The target was a DUF1508 domain-containing protein from Micrococcales.

Target sequence: MAGKYEIFANQPTGFRFRLKASNGDVAVTSENYKTKKSVLEGLDRFRKNAASTNVEDQTLDSLAATE

Starting minibinder sequence: GPEEEETITDPDLLARIRAALESPSDTLRRFRDGDYTIFLLVDPDGRDEVAVSDRARPNADPEVRLDFDPATGDVTLRIRIRPASPADQ

Predicted starting complex, target first:
């Protein structure tokens, strides 16, 4: 199992999500969201776009900049 | 307790983030600043979403905050680092 997303309460207020790797490391952690609804929407958008297989490597020379 | 806070001041990085904020898309963008990777998604519906990865502190849970003033183009990027709770030791 690769890892899991966690929703947690932020201090002093708000909600955040994080991706825990299977070894427990925090691979990605979010900004603060004011409501439970907004953190769930933020997580859904992040997961959708993180699952993309489309890769743009901007560490290559000017040839990569034309793609 | 008080947490450490970093303000990211690299002008080239902030200019690249500003450019992304002014060009919304459903593409997750990544910006590297040392051991930080900043993830940014700018929705055409106006929801900016930001997240962070800190490879130097894999057990930390830093809170990133991005502020953008579209009238001035000012971008402020802050990362607050919460220490691990002493009670968890």
């Amino acid at each position: 199992m690769a890892g899991k997303y966690e929703i947690f309460a932020n201090q002093p207020t708000g909600f955040r999500f994080r991706l825990k790797a299977s070894n427990g490391d925090v691979a990605v952690t979010s900004e603060n969201y004011k409501t439970k609804k907004s953190v769930l929407e933020g997580l859904d958008r992040f997961r959708k776009n993180a699952a993309s297989t489309n890769v743009e490597d901007q560490t290559l020379d000017s040839l990569a900049a034309t793609e | 307790g008080p947490e450490e806070e970093e303000t990211i001041t690299d002008p080239d990085l902030l200019a690249r983030i500003r450019a992304a904020l002014e060009s919304p898309s459903d593409t997750l963008r990544r910006f590297r600043d040392g051991d930080y990777t900043i993830f940014l998604l700018v929705d055409p519906d106006g929801r900016d979403e930001v997240a962070v990865s800190d490879r130097a502190r894999p057990n930390a849970d830093p809170e990133v905050r991005l502020d953008f003033d579209p009238a001035t183009g000012d971008v402020t990027l802050r990362i607050r680092i919460r220490p691990a709770s002493p009670a968890d030791q």

All structures, and all judgments of whether a mutation helped or harmed binding, were computed rather than measured.

## Mutant 1

The predicted binding verdict for Leu28Phe, Phe39Trp and Glu63Phe in the binder was a large decline, so the starting design remained the baseline. There, binder Leu28 and Phe39 covered target Val28, Phe46 and Ala50, while Glu63 hydrogen-bonded to target Asn10. The mutant could not be placed reliably. Larger rings may have crowded the hydrophobic patch, but no mutation was isolated.

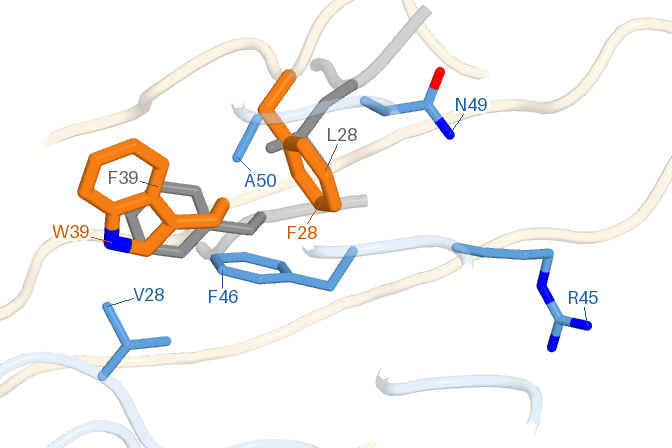
Leu28Phe and Phe39Trp near target Val28, Phe46 and Ala50, with old side chains gray, new ones orange and target residues blue. The close-ups each come from a single predicted structure, whose polar contacts are dashed; the text follows the consensus of the predictions, so the two can differ.

## Mutant 2

Leu28Ala was likely a major setback and was discarded. The binder's loop leucine had rested against target Phe46 and Ala50, and with alanine the binding mode became uncertain. A methyl group was probably too short to cover this nonpolar surface.

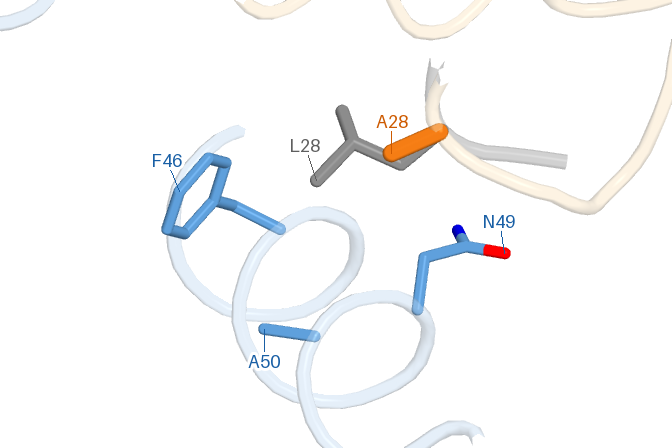
Leu28Ala beside target Phe46, Asn49 and Ala50.

## Mutant 3

For the Asp48Asn and Glu63Phe mutant, predicted binding was far weaker than that of the baseline, which was retained. Binder Asp48 had only grazed target Glu31, whereas Glu63 had hydrogen-bonded to target Asn10 and lain against Arg16. No dependable complex emerged. Phenylalanine cannot form that hydrogen bond, making it the more plausible cause.

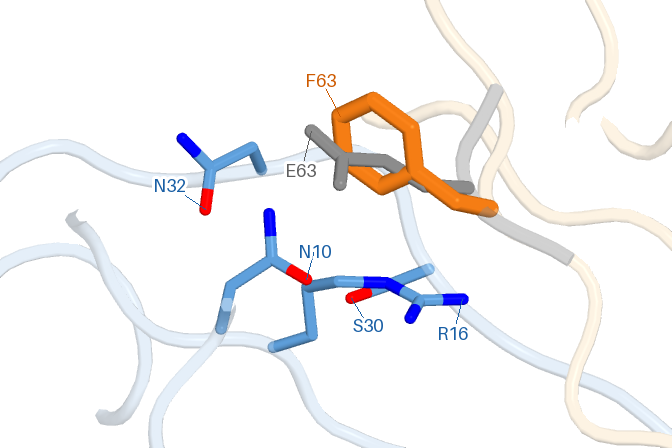
Glu63Phe near target Asn10 and Arg16.

## Mutant 4

The computed verdict on Asp61Tyr was much poorer binding, and it was dropped. Binder Asp61 had formed salt bridges with target Arg16 and Arg18, hydrogen-bonded to Thr29 and touched Phe8. The tyrosine's contacts could not be established, but a bulky neutral ring presumably suited this basic site less well than a carboxylate.

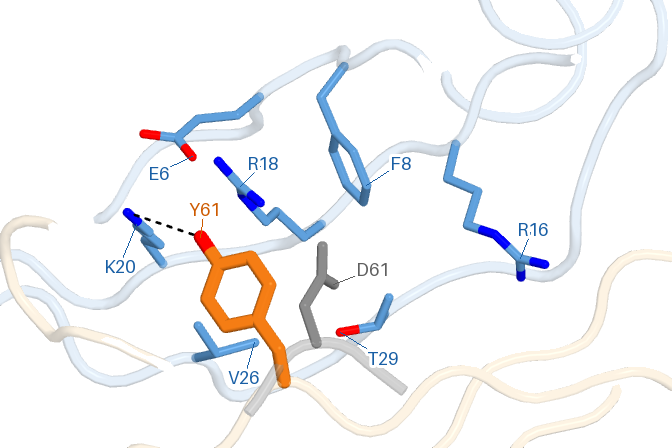
Asp61Tyr among target Phe8, Arg16, Arg18 and Thr29.

## Mutant 5

Together, Asp26Glu, Leu41Lys and Glu49His were likely a severe setback and were not kept. All three binder positions had engaged target Arg45, the acids through salt bridges and the leucine through packing. The mutant's orientation was unresolved. Removing an acid and adding a lysine near that arginine may have spoiled the charge balance.

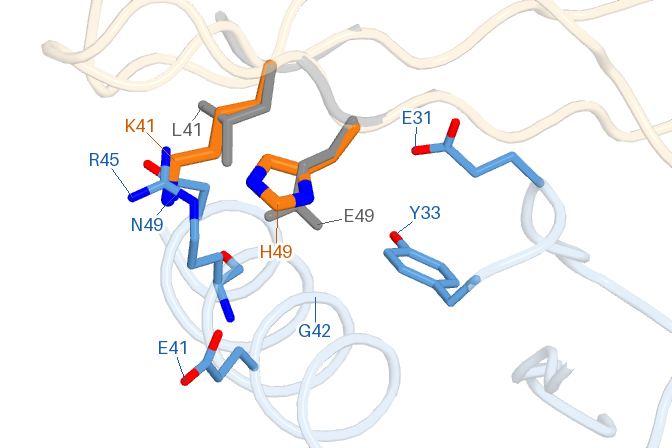
Glu49His and Leu41Lys, overlaid on the baseline pose, near target Tyr33, Arg45 and Asn49.

## Mutant 6

With Leu41Pro, Asp43Gly and Glu49Arg, modelled binding was weaker than the baseline's, and the set was rejected. Binder Leu41 had contacted target Arg45 and Asn49, while Asp43 and Glu49 had paired with Arg45. No trustworthy arrangement was found. Proline may have distorted its strand, or the charge reversal at position 49 may have repelled target Arg45.

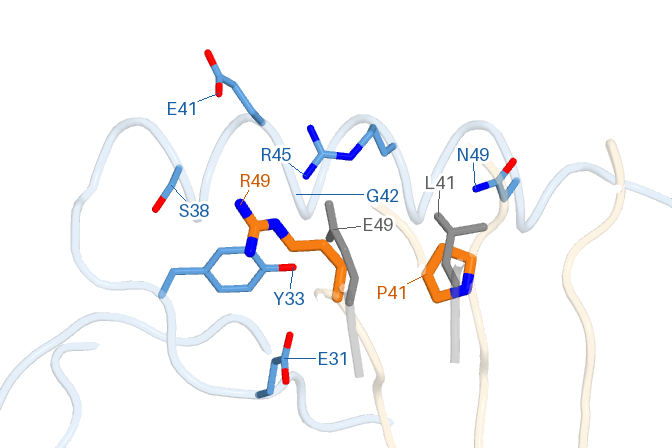
Glu49Arg and Leu41Pro near target Tyr33, Arg45 and Asn49.

## Mutant 7

The predicted verdict for Val50Asn with Val52Trp was sharply worsened binding, leaving the baseline unchanged. These binder valines had made backbone-to-backbone hydrogen bonds with target Glu31 and Thr29, respectively. The new interface was poorly defined. Because valine favors an extended backbone, the replacements may have disturbed this strand pairing.

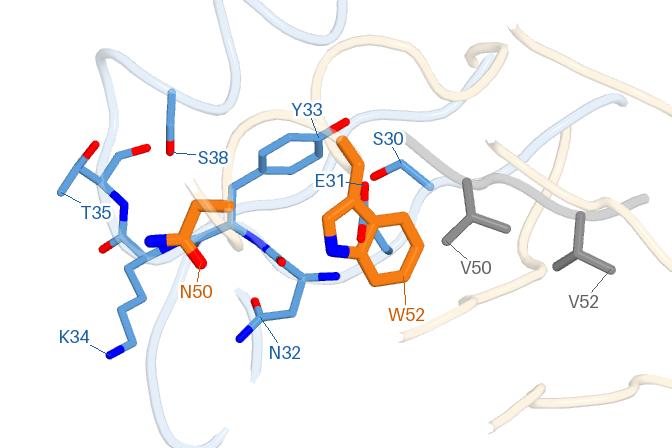
Val50Asn and Val52Trp, superimposed on the baseline pose, near target Ser30, Glu31 and Tyr33.

## Mutant 8

Val52Gln was likely a large step backward and was set aside. Binder Val52 had bonded to target Thr29 through its backbone, which glutamine could also do, so that contact alone did not explain the result. Although the mutant gave no reliable geometry, a branched, nonpolar side chain may have been needed to hold the strand in place.

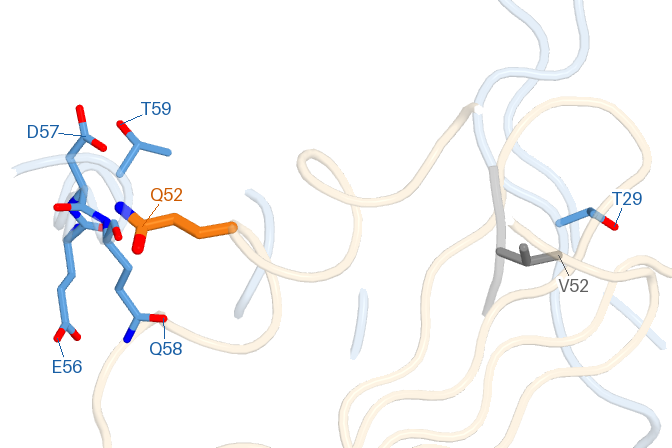
Val52Gln, laid onto the baseline pose, with target Thr29, Asp57 and Gln58.

## Mutant 9

The mutant carrying Asp43Gly and Pro62Phe was predicted to bind far more weakly than the baseline and was discarded. Binder Asp43 had formed a salt bridge with target Arg45. Binder Pro62 had sat against target Thr29, its backbone bonded to Arg16. New contacts were uncertain; a looser loop or crowding by phenylalanine could have contributed.

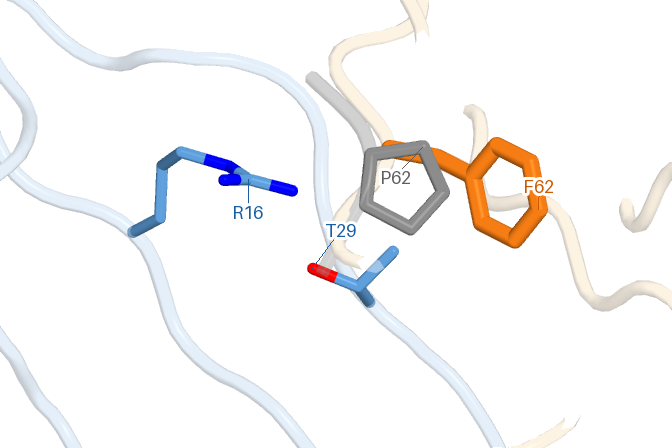
Pro62Phe beside target Arg16 and Thr29.

## Mutant 10

For Glu49Tyr with Val64His, the computed verdict was a steep loss of binding, and neither was adopted. Binder Glu49 had hydrogen-bonded to target Tyr33 and paired with Arg45, while Val64 had leaned on target Glu31. The mutant lacked a convincing placement. Loss of the salt bridge was a plausible but unisolated cause.

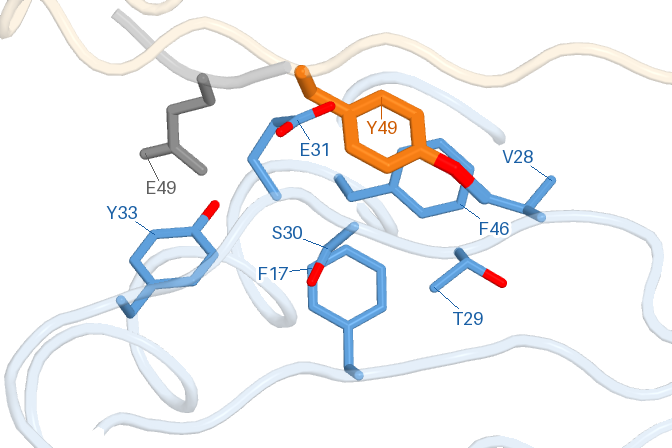
Glu49Tyr near target Glu31, Tyr33 and Phe46.

## Mutant 11

Arg47Lys, Asp48Ser and Glu63Asp were likely a major setback in combination, so the baseline stood. Binder Arg47 and Asp48 had merely brushed target Glu41 and Glu31, while Glu63 had engaged target Asn10 and Arg16. No clear binding mode resulted. Aspartate kept the charge at position 63 but may have lacked the reach.

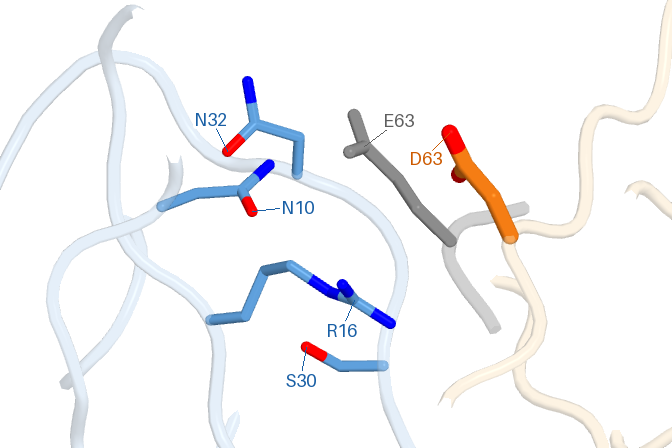
Glu63Asp near target Asn10 and Arg16.

## Mutant 12

For the Arg82Lys mutant, expected binding was weaker than that of the baseline, which was kept. Binder Arg82 had hydrogen-bonded to target Asn10 and the Gln11 backbone, despite the nearby positive charge of Arg16. The lysine could not be positioned with confidence. Since charge was preserved, arginine's longer, forked hydrogen-bond donor probably mattered.

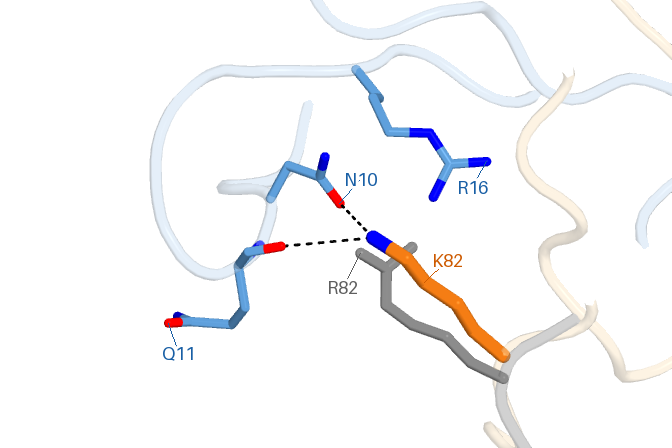
Arg82Lys near target Asn10, Gln11 and Arg16.

## Mutant 13

The modelled verdict on Asp26Met with Ser53Arg was greatly worsened binding, and both were dropped. Binder Asp26 had formed a salt bridge with target Arg45, and Ser53 had hydrogen-bonded to the backbone of target Ala27. The resulting complex was too uncertain to interpret. Either the lost acid or arginine's bulk beside the target strand could have been responsible.

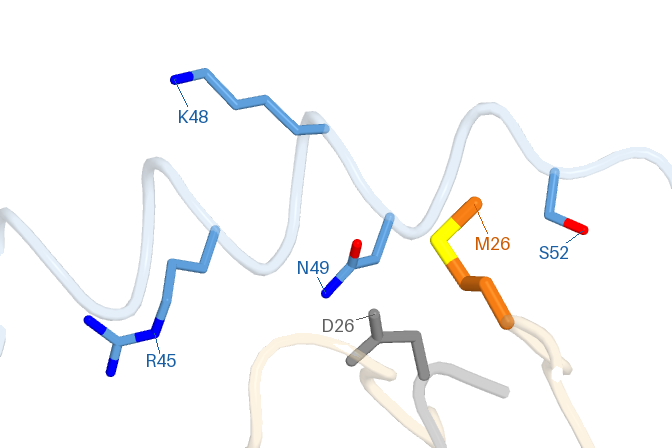
Asp26Met near target Arg45, Lys48 and Asn49.

## Mutant 14

Val64Pro was likely an improvement and became the baseline. Binder Val64 had packed against target Glu31, and proline extended this contact to Ser30. Elsewhere, binder Asp61 gained packing with target Arg18 but lost its salt bridge to Arg16, and binder Asp43 lost its contacts with target Arg45. The compact ring may have fitted this surface more closely, offsetting those losses.

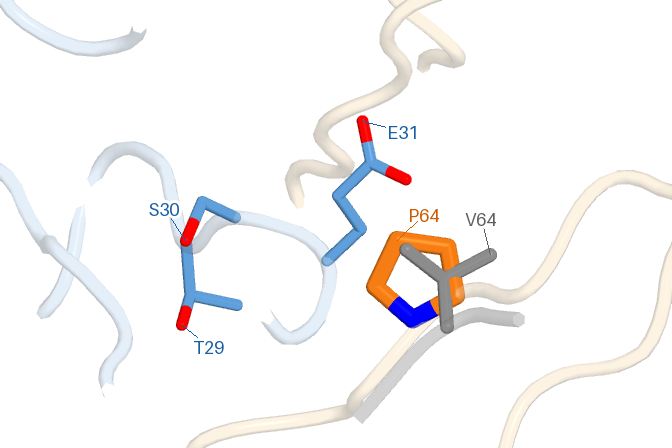
Val64Pro beside target Thr29, Ser30 and Glu31.

## Mutant 15

The mutant combining Pro62Thr, Pro64Val and Ala84Leu had stronger predicted binding than the baseline and replaced it. Binder Thr62 kept the backbone hydrogen bond to target Arg16 and added one to Thr29, where proline had only packed. Binder Leu84 reached target Val26, whereas alanine had made no steady contact. The restored Val64 only skimmed the target.

Binder Asp43 and Asp61 regained their salt bridges to target Arg45 and Arg16, although Asp61 lost its backbone bond to Arg16 and its packing with Arg18. The new hydrogen bond and hydrophobic contact plausibly drove the gain, but their contributions could not be separated.

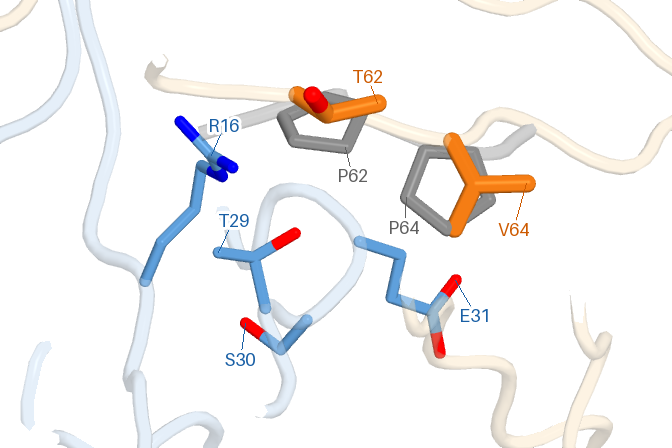
Pro64Val and Pro62Thr near target Arg16, Thr29, Ser30 and Glu31.

## Mutant 16

The predicted verdict for Glu49Asp with Arg82Gln was much weaker binding, so Mutant 15 remained the baseline. Binder Glu49 had linked target Tyr33 and Arg45, and Arg82 had linked target Asn10 and Gln11. No credible docking was obtained. Both replacements were shorter and may have fallen short of these partners.

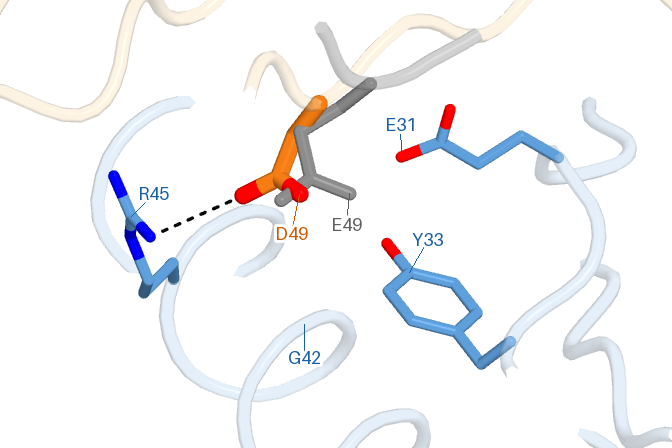
Glu49Asp near target Glu31, Tyr33 and Arg45.

## Mutant 17

Asp43Arg with Asp48Pro was likely an improvement, and both entered the baseline. Binder Arg43 still lay against target Arg45, but adjacent positive charges replaced the salt bridge. Binder Pro48, like the aspartate, scarcely met target Glu31. These contacts did not explain the gain. Proline may have stiffened the loop, and binder Leu28 also picked up packing with target Asn49.

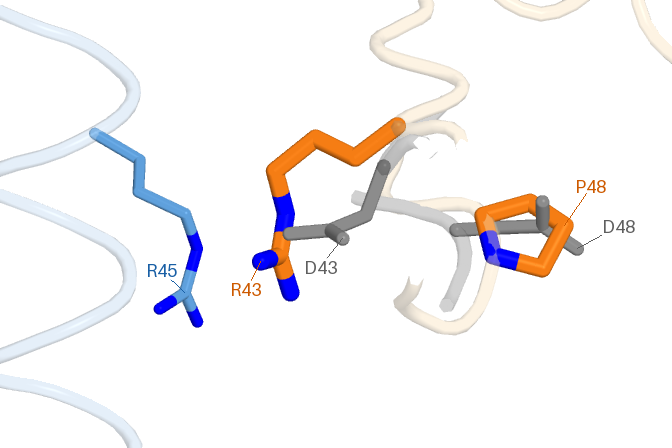
Asp43Arg and Asp48Pro with target Arg45.

## Mutant 18

With Arg47Phe, Val52Trp and Ser53Leu, computed binding was far weaker than the baseline's, and none was kept. In the baseline, binder Arg47 formed a salt bridge with target Glu31, while Val52 and Ser53 bonded to the target backbone at Thr29 and Ala27. The mutant's position was indeterminate. Losing a charge and a hydroxyl while adding bulk to the pairing strand probably disrupted the fit.

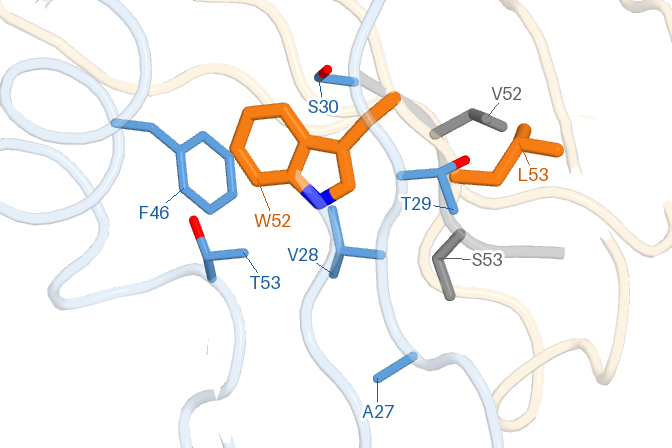
Val52Trp and Ser53Leu, overlaid on the baseline pose, near target Ala27, Val28, Thr29 and Phe46.

## Final design and target preferences

Mutant 17 was the best design and was predicted to bind far better than the start, from which it differed by Asp43Arg, Asp48Pro, Pro62Thr and Ala84Leu.

Final sequence: GPEEEETITDPDLLARIRAALESPSDTLRRFRDGDYTIFLLVRPDGRPEVAVSDRARPNADTEVRLDFDPATGDVTLRIRIRPLSPADQ

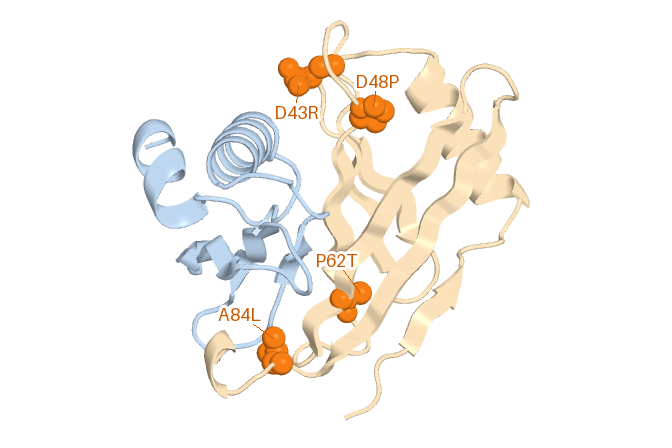
The final complex, with the target pale blue, the binder pale orange and side chains that differ from the start as orange spheres.

The predictions favored a binder that paired with the target backbone from Val26 to Glu31, using valines at positions 50 and 52, a small hydroxyl at 53 and the backbone of Pro58. They also favored hydrophobic cover, with binder Leu28, Phe39 and Leu41 over the surface around target Phe46, and Leu84 on target Val26.

The preferred polar residues were binder Asp61 and Glu63 near target Arg16, Glu49 between target Tyr33 and Arg45, Thr62 beside target Thr29, and Arg82 at target Asn10 and Gln11. In the final model, binder Arg47 and Asp88 added salt bridges to target Glu31 and Arg18. Acids at binder positions 43 and 48 were dispensable when replaced together by arginine and proline.

Single mutations in the binder argued against shrinking Leu28, making Val52 polar, replacing Asp61 with an aromatic ring or exchanging Arg82 for lysine. Less directly, the combined mutants argued against shortening or neutralizing Glu49 and Glu63, and against adding bulk to the pairing strand.